Side-chain requirements for a minibinder against adenine phosphoribosyltransferase

The target was adenine phosphoribosyltransferase from Lachancea, an enzyme of purine salvage. The site was a patch formed largely by loops, with contributions from neighbouring strands and helices.

Target sequence: MSMESLAQELRSALHQYPNFPSKGILFEDFLPIFRSPQLFGKMVQAFKQHFESKFRDTKIDYIVALEARGFLFAPAVALEIGAGFVPVRKHGKLPGECVHATYTKEYGEDVFDIQIESIPEGSNVVIMDDIIATGGSALAAGELVEKLGANILEFSFFMELDFLKGRERLQAPVFTLLTGQEHALQ

Starting binder, a helical protein of 68 residues: GEEAIEEASRLYFQAIIYILPDRDPQEFLALPEEQVRKILKAGGVTDEQIETIIKLHRAARELAARQQ

Modelled complex:
């Protein structure tokens, strides 16, 4: 199945909630994808096809993802492509020795952790999450991977708020499965 | 036109939902621009992104005023 056909089917599976959480808002929910093994499998297949096309001569050693919604699909992608999976979590949630990166948020800072033993120096890594908005959390995850001495091949997202240009902040190229242009046409 | 204001308002709310998930977007819309800038800056939003969001905030406020 072509990448265009997979993306179109996945886009059609999004559920749009007008006026949620409040009036004037159109919320797009991707959770229905996970309720269907067929749709979830197609989501994983779409990322797999992308990586095989773009990185045919380079092994992806690890998929790194941020809690919480990145955890819903990134391990399945890692398994399907034969990569290890490594989580980034908020400070204090991972056992053992960690490296840290600060992510500034409303009224303070979050600290994100990755286990220091998780990714050997020189490994090839893809960082995944569900959506890129400002790019701040992805940038912090990228800093963690860089602190471990690994190579970031790509940041890969399911969705993007392209008008915020968050991708311009990131340390590596960005792929978005449901691009803003196609998304805006719906 | 009217469609441009509606589109800008939609983009504003999308941005706020993802950037400030612990905030009620309608309450945030009511804040003065100076306070909006301060909150976004504290949240690690870049100056260029803040100016984009402020333009959208103005459009969202204008649309809300027209619908009252």
């Amino acid at each position: 199945m072509s990448m265009e056909s997979l993306a179109q089917e996945l886009r059609s599976a999004l559920h749009q909630y007008p006026n949620f959480p409040s009036k004037g808002i159109l919320f797009e929910d991707f959770l229905p994808i996970f309720r269907s093994p067929q749709l979830f499998g197609k989501m994983v297949q779409a990322f797999k096809q992308h990586f095989e096309s773009k990185f045919r001569d380079t092994k992806i050693d690890y998929i790194v993802a941020l809690e919480a919604r990145g955890f819903l699909f990134a391990p399945a992608v890692a398994l399907e492509i034969g990569a290890g999976f490594v989580p980034v979590r908020k400070h204090g949630k991972l056992p053992g020795e960690c490296v840290h990166a600060t992510y500034t948020k409303e009224y303070g800072e979050d600290v994100f952790d990755i286990q220091i033993e998780s990714i050997p120096e020189g490994s090839n890594v893809v960082i995944m999450d569900d959506i890129i908005a400002t790019g701040g959390s992805a940038l912090a995850a990228g800093e963690l991977v860089e602190k471990l001495g690994a190579n970031i091949l790509e940041f890969s997202f399911f969705m993007e708020l392209d008008f915020l240009k968050g991708r311009e902040r990131l340390q590596a190229p960005v792929f978005t499965l449901l691009t803003g242009q196609e998304h805006a046409l719906q | 036109g009217e469609e441009a204001i509606e589109e800008a308002s939609r983009l504003y709310f999308q941005a706020i939902i993802y950037i400030l998930p612990d905030r009620d977007p309608q309450e945030f819309l009511a804040l003065p621009e100076e306070q909006v800038r301060k909150i976004l800056k504290a949240g690690g939003v870049t100056d260029e992104q803040i100016e984009t969001i402020i333009k959208l905030h103005r459009a969202a406020r204008e649309l809300a005023a027209r619908q009252q």

At the start, the binder's first helix lay across target Pro21, Ile25, Phe27, Ile131, Thr134, Leu161 and Phe163. The following loop reached target Glu106, and the fourth helix met target Thr134, Phe163 and Leu164. All structures and changes in binding described here were computed, and none was measured in the laboratory. Each mutant was made from, and compared with, the running best, initially the starting binder.

The first mutant combined Q14W and T46E. Binder Gln14, in the first helix, had packed against target Leu161, and Thr46, in a loop, against target Arg169. On a first look, the pair seemed to hurt predicted binding severely. Trp14 added contact with target Glu28 and a hydrogen bond to the Leu26 backbone, while Glu46 formed a salt bridge with Arg169. These apparently favourable contacts did not explain the loss.

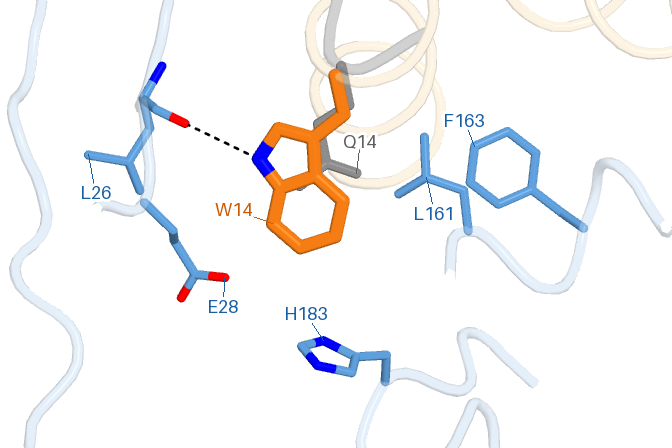
Q14W near target Leu26, Glu28 and Leu161, with the old side chain in gray, the new one in orange and target residues in blue. Each close-up shows one of several predicted models, with close polar atoms joined by dashes; the description keeps to bonds found in a majority of the models.

The next mutant carried L11F, F13M, A42K and G44S. Binder Leu11 and Phe13 had rested on target Phe163 and Ile25 respectively, while Ala42 and Gly44 had only grazed the region around target Thr104. This variant of the running best was predicted to be a weaker binder. Phe11 and Met13 kept the same partners, Lys42 stayed peripheral, and Ser44 hydrogen-bonded to target Thr104 and Arg169. However, binder Ile17, Pro25 and Val45 each lost packing, suggesting that the new bonds came at the expense of fit elsewhere.

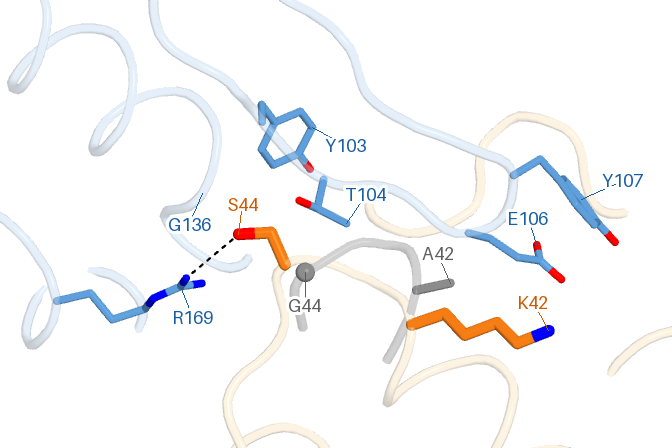
G44S and A42K near target Tyr103, Thr104, Glu106 and Arg169.

F13L, Q26P, I39M and G43P were then applied together. Binder Phe13 had touched target Ile25, Gln26 had met Ser22 and the Lys23 backbone, Ile39 had packed against Glu106, and Gly43 had brushed the same stretch. The predicted effect was much weaker binding, and no reliable complex was obtained. Both prolines fell in helices, where they could have disrupted backbone hydrogen bonding, although no edit was isolated.

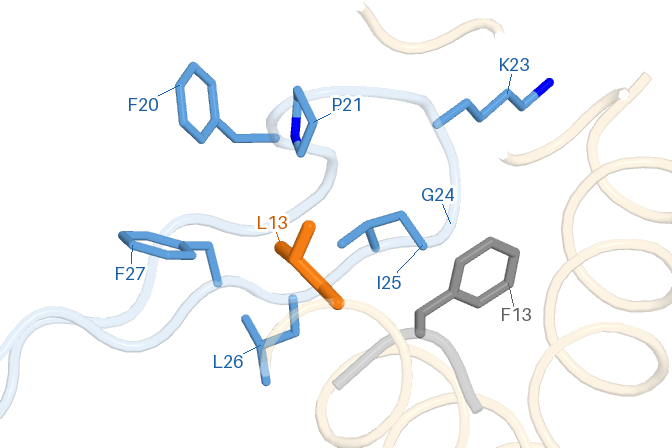
F13L near target Pro21, Ile25 and Phe27.

Another mutant joined Q14N, Y18R, D24F and V45A. Binder Gln14, Tyr18 and Val45 had packed against target Leu161, Ile131 and Thr134 respectively, while Asp24 had skimmed Ser22. These edits greatly weakened predicted binding, leaving the binder's placement uncertain. Arginine at position 18 may have been repelled by nearby target Arg69, but the other edits could equally have contributed.

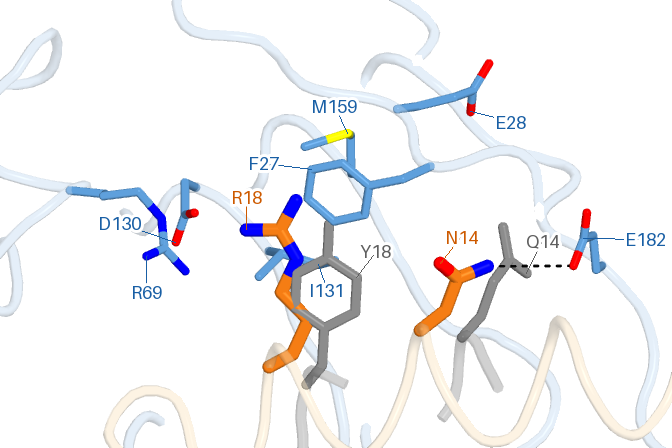
Y18R and Q14N near target Glu28, Arg69 and Ile131.

F13L recurred with Y18I, D24L and A42T. The original binder residues had packed against target Ile25 and Ile131 or, for Asp24 and Ala42, lightly touched Ser22 and the Glu106 region. With these edits modelled, the running best remained by far the better binder. Leu13 met target Gly24 and Ile25, and Ile18 met Ile131, Ala133 and Leu161. Leu24 made no lasting contact, Thr42 stayed marginal, and binder Gln26 lost its bond to the Lys23 backbone. Smaller side chains may have filled the surface less well than the two aromatic rings, despite touching more residues.

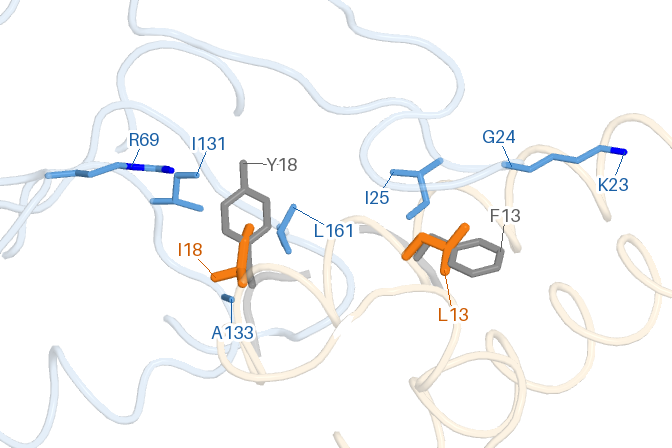
Y18I and F13L near target Ile25, Ile131, Ala133 and Leu161.

L20M was paired with Q49L. Binder Leu20, in a loop, had leaned on target Glu106, and Gln49, in the fourth helix, had hydrogen-bonded to the backbones of target Thr134 and Leu164. Against the target, the pair made for a much worse predicted binder, with no dependable pose. Leucine lacks the glutamine amide and could have left those backbone groups without partners.

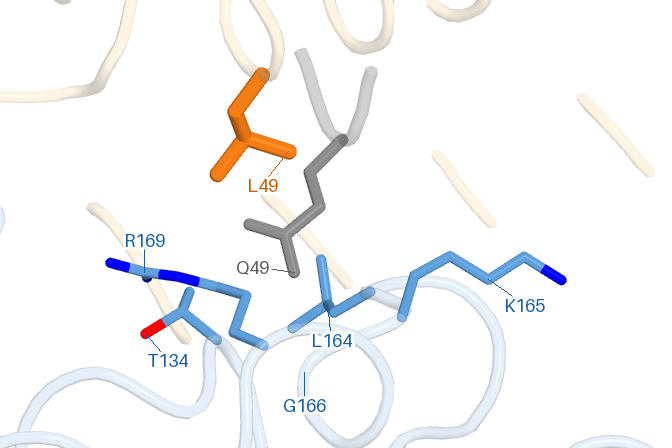
Q49L near target Thr134, Leu164 and Arg169.

The following mutant combined R23P with Q49I, again replacing the glutamine that bridged target Thr134 and Leu164. Binder Arg23 had formed a salt bridge with target Glu106 and a hydrogen bond to Tyr107. The edits appeared to hurt predicted binding badly, and the pose was again unresolved. Both hydrophobic replacements of Gln49 had thus accompanied large losses, consistent with a need for its amide, though the removal of Arg23 confounded this case.

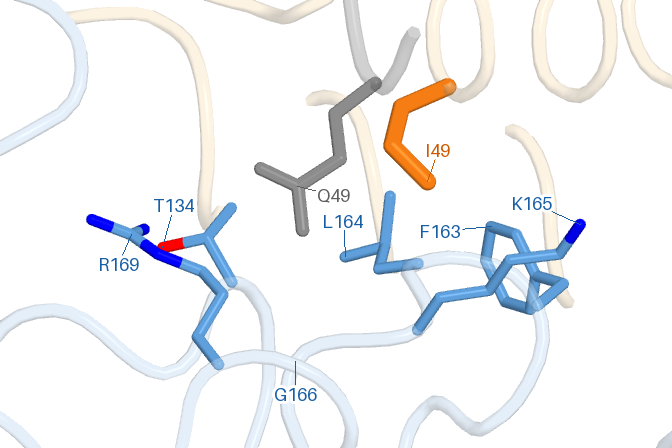
Q49I near target Thr134, Phe163 and Leu164.

E7L altered a position in the binder's first helix that had no stable contact with the target. The resulting variant was predicted to be a stronger binder and became the running best. Leu7 made no stable contact either, although binder Asp24 gained a hydrogen bond to target Ser22. The contacts offered no direct explanation, but removing a negative charge in the vicinity of target Glu182 may have helped.

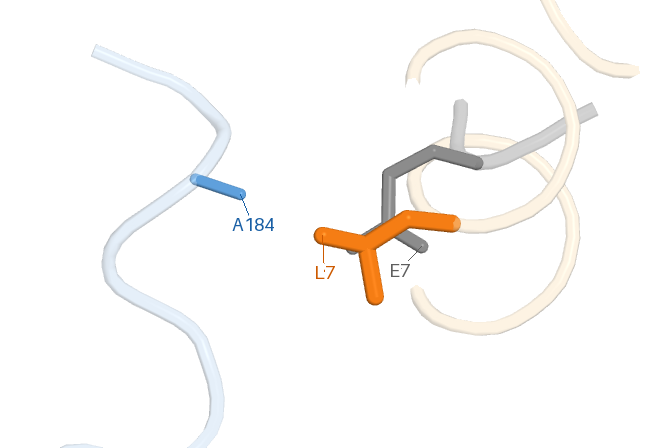
E7L near target Ala184.

A42I enlarged a residue in the binder's third helix that had only brushed target Thr104, Lys105 and Glu106. Its expected effect was to weaken binding. Ile42 now packed against Glu106, but a greasy side chain is a poor partner for a carboxylate, and branching at the beta carbon may have suited this helical position less well than alanine.

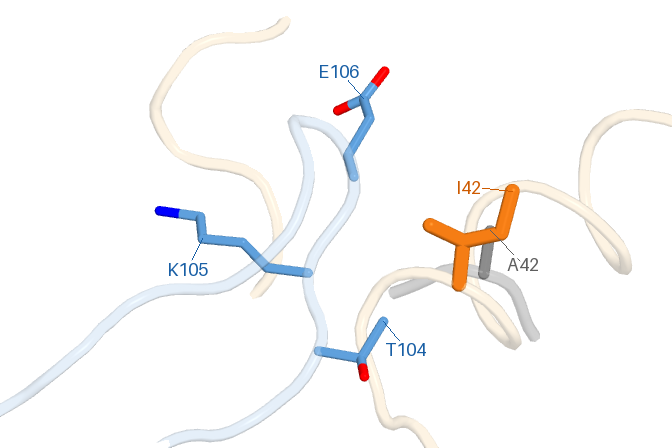
A42I near target Thr104, Lys105 and Glu106.

Q26E and G44N came next. Binder Gln26 had hydrogen-bonded to the backbone of target Lys23, and Gly44 had grazed Thr104 and Arg169. The pair weakened binding in the prediction. Glu26 kept its bond and touched Ser22, and Asn44 gained a backbone hydrogen bond to Arg169. Elsewhere, the binder lost its bond from Asp24 to Ser22 and some packing on target Glu182 and Phe163. As with serine, replacing Gly44 may have disturbed a loop that relied on glycine's flexibility, though neither replacement was tested alone.

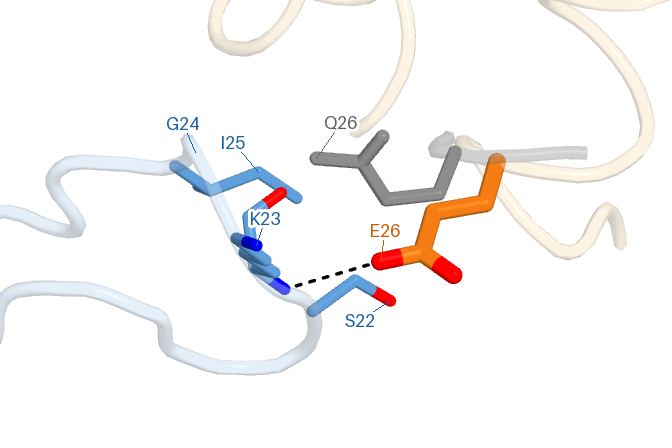
Q26E near target Ser22, Lys23 and Ile25.

I53E changed a residue of the binder's fourth helix that had packed against target Leu164. With this edit, the running best was expected to remain much the better binder, and the mutant could not be placed with confidence. The single edit probably forced a charge into a hydrophobic contact, where shedding water is costly.

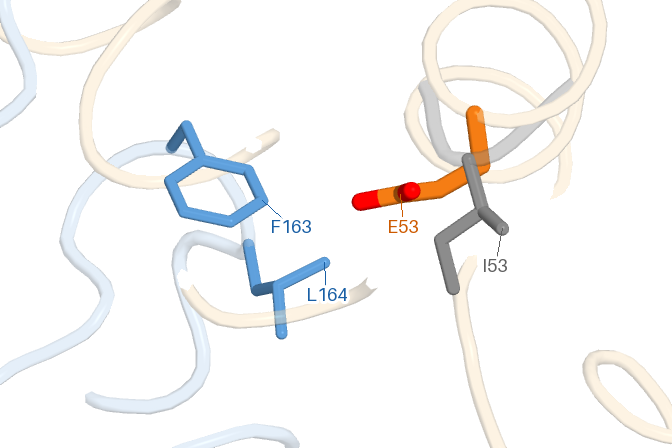
I53E near target Phe163 and Leu164, with the mutant laid onto the earlier design's pose.

L11M was combined with A42E. Binder Leu11 had by then packed against target Phe163 and Glu182, while Ala42 remained at the rim near Glu106. The edits made for an essentially unchanged predicted binder and were not retained. Met11 kept only Phe163, Glu42 stayed marginal, and binder Thr52 lost contact with Phe163. A flexible methionine could evidently cover the ring, and the rim appeared to tolerate glutamate.

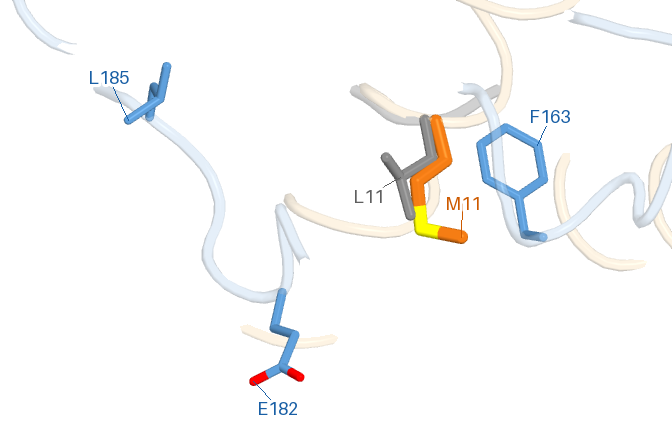
L11M near target Phe163 and Glu182.

L11R and Q14R placed two arginines on the first helix, where binder Leu11 had touched target Phe163 and Glu182, and Gln14 had touched Leu161. The pair seemed to help predicted binding, and this mutant became the running best. Both arginines preserved that packing, and Arg11 added a salt bridge with Glu182, although the bond from binder Asp24 to Ser22 disappeared. Arginine plausibly suited a hydrophobic patch with acidic borders, offering a long aliphatic stem and a positive tip. The credit could not be divided between the edits.

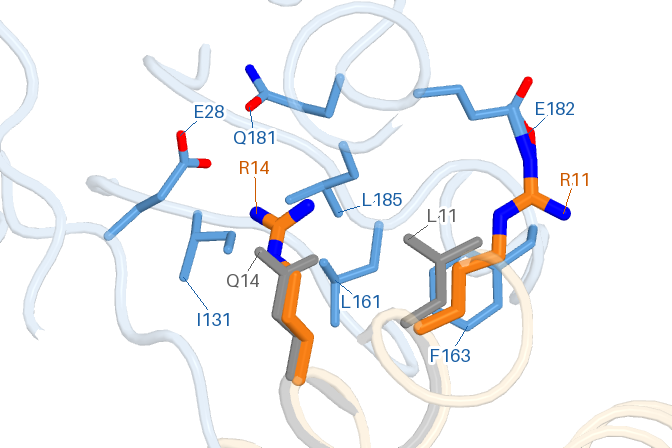
Q14R and L11R near target Glu28, Leu161, Phe163 and Glu182.

I19S and P25S followed. Binder Ile19 had packed against target Thr134, and Pro25, in the second helix, against Pro21 and Ile25. This variant was predicted to be a far weaker binder. Ser19 scarcely reached Thr134, Ser25 lost steady contact, and the binder shifted, giving up packing on target Pro21 and Glu182 and the salt bridge from its Arg23 to Glu106. Shrinking two separate supports at once probably unseated it.

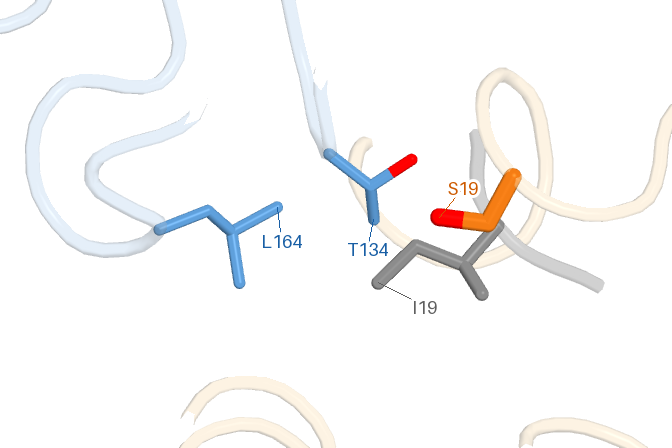
I19S near target Thr134 and Leu164.

R14S and Y18E replaced binder residues that had packed against target Leu161 and Ile131. Binding was predicted to be neither stronger nor weaker, so the running best stood. Ser14 still touched Leu161, while Glu18 packed against Ile131 and Ala133 and formed a salt bridge with target Arg69. That bridge may have offset the lost bulk, which would fit the poorer results of mutants with arginine or isoleucine at position 18.

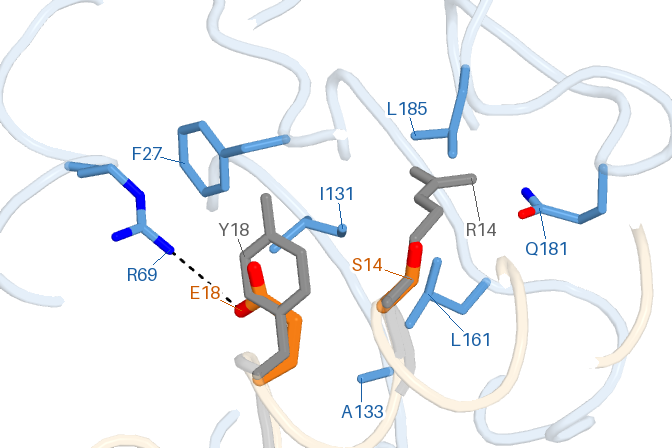
Y18E and R14S near target Arg69, Ile131, Ala133 and Leu161.

I19E was tested alone, at the binder position that packed against target Thr134. It left predicted binding about as it was and was not kept. Glu19 packed against Ala133 and Thr134 and hydrogen-bonded to the threonine's side chain and backbone, while binder Gly44 and Gln49 gained bonds to Arg169. Unlike serine, glutamate reached its partner well, and its hydrogen bonds presumably repaid the cost of burying a charge.

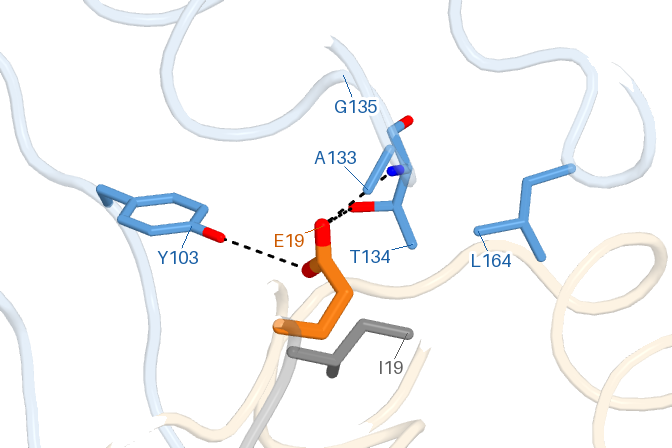
I19E near target Ala133, Thr134 and Gly135.

A further mutant carried G1S, I17F, G43A and V45P. Binder Gly1 had made no stable contact, Ile17 had packed against target Pro21 and Phe27, Gly43 had grazed the Glu106 region, and Val45 had touched Thr134. The mutant was predicted to outperform the running best and replaced it. Phe17 extended its packing to Ile25, Ala43 met Glu106, Pro45 kept Thr134, and Ser1 stayed free. Binder Leu7, Phe13 and Tyr18 gained packing, while Gln26 lost its bond to Lys23. Fuller hydrophobic coverage and a stiffer backbone were plausible causes, though no edit was isolated.

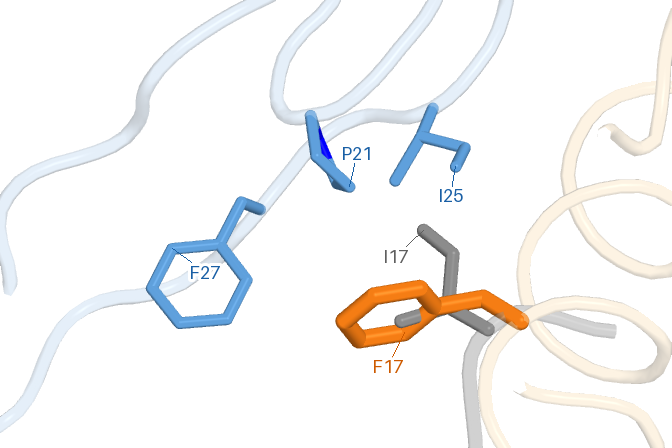
I17F near target Pro21, Ile25 and Phe27.

This mutant was the best overall, carrying G1S, E7L, L11R, Q14R, I17F, G43A and V45P. It had a confidently modelled interface and was predicted to bind far better than the starting design. In this model, binder Arg14 formed a salt bridge with target Glu28, while Arg11 packed against Glu182 without its earlier bridge.

Final binder sequence: SEEAIELASRRYFRAIFYILPDRDPQEFLALPEEQVRKILKAAGPTDEQIETIIKLHRAARELAARQQ

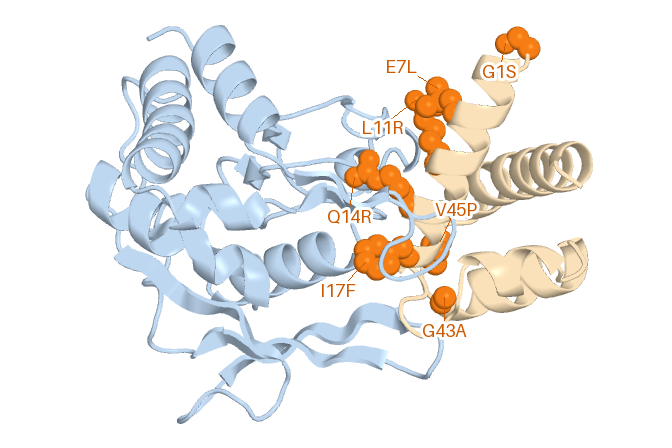
The final complex, with the target in pale blue, the binder in pale orange and side chains that differ from the start as orange spheres.

Taken together, the predictions favoured hydrophobic coverage with well-matched polar groups at its edges. Binder Phe13, Phe17 and Pro25 covered the target patch of Pro21, Ile25 and Phe27, while Ala15, Ile53 and Leu56 covered Phe163 and Leu164. Arginines at binder positions 11 and 14, with an uncharged residue at 7, suited the surface bordered by target Glu28 and Glu182. Binder Gln49 supplied an amide to the target backbone at Thr134 and Leu164, and Arg23 a positive charge to Glu106. Position 18 accepted tyrosine or, alongside Ser14, glutamate, and position 19 accepted isoleucine or glutamate. The clearest things to avoid were glutamate at 53 and isoleucine at 42. Combined edits also argued, less directly, against hydrophobic residues at 49, prolines at 26 and 43, replacing Gly44, and shrinking positions 19 and 25 together. Additional contacts alone were no guarantee of better predicted binding.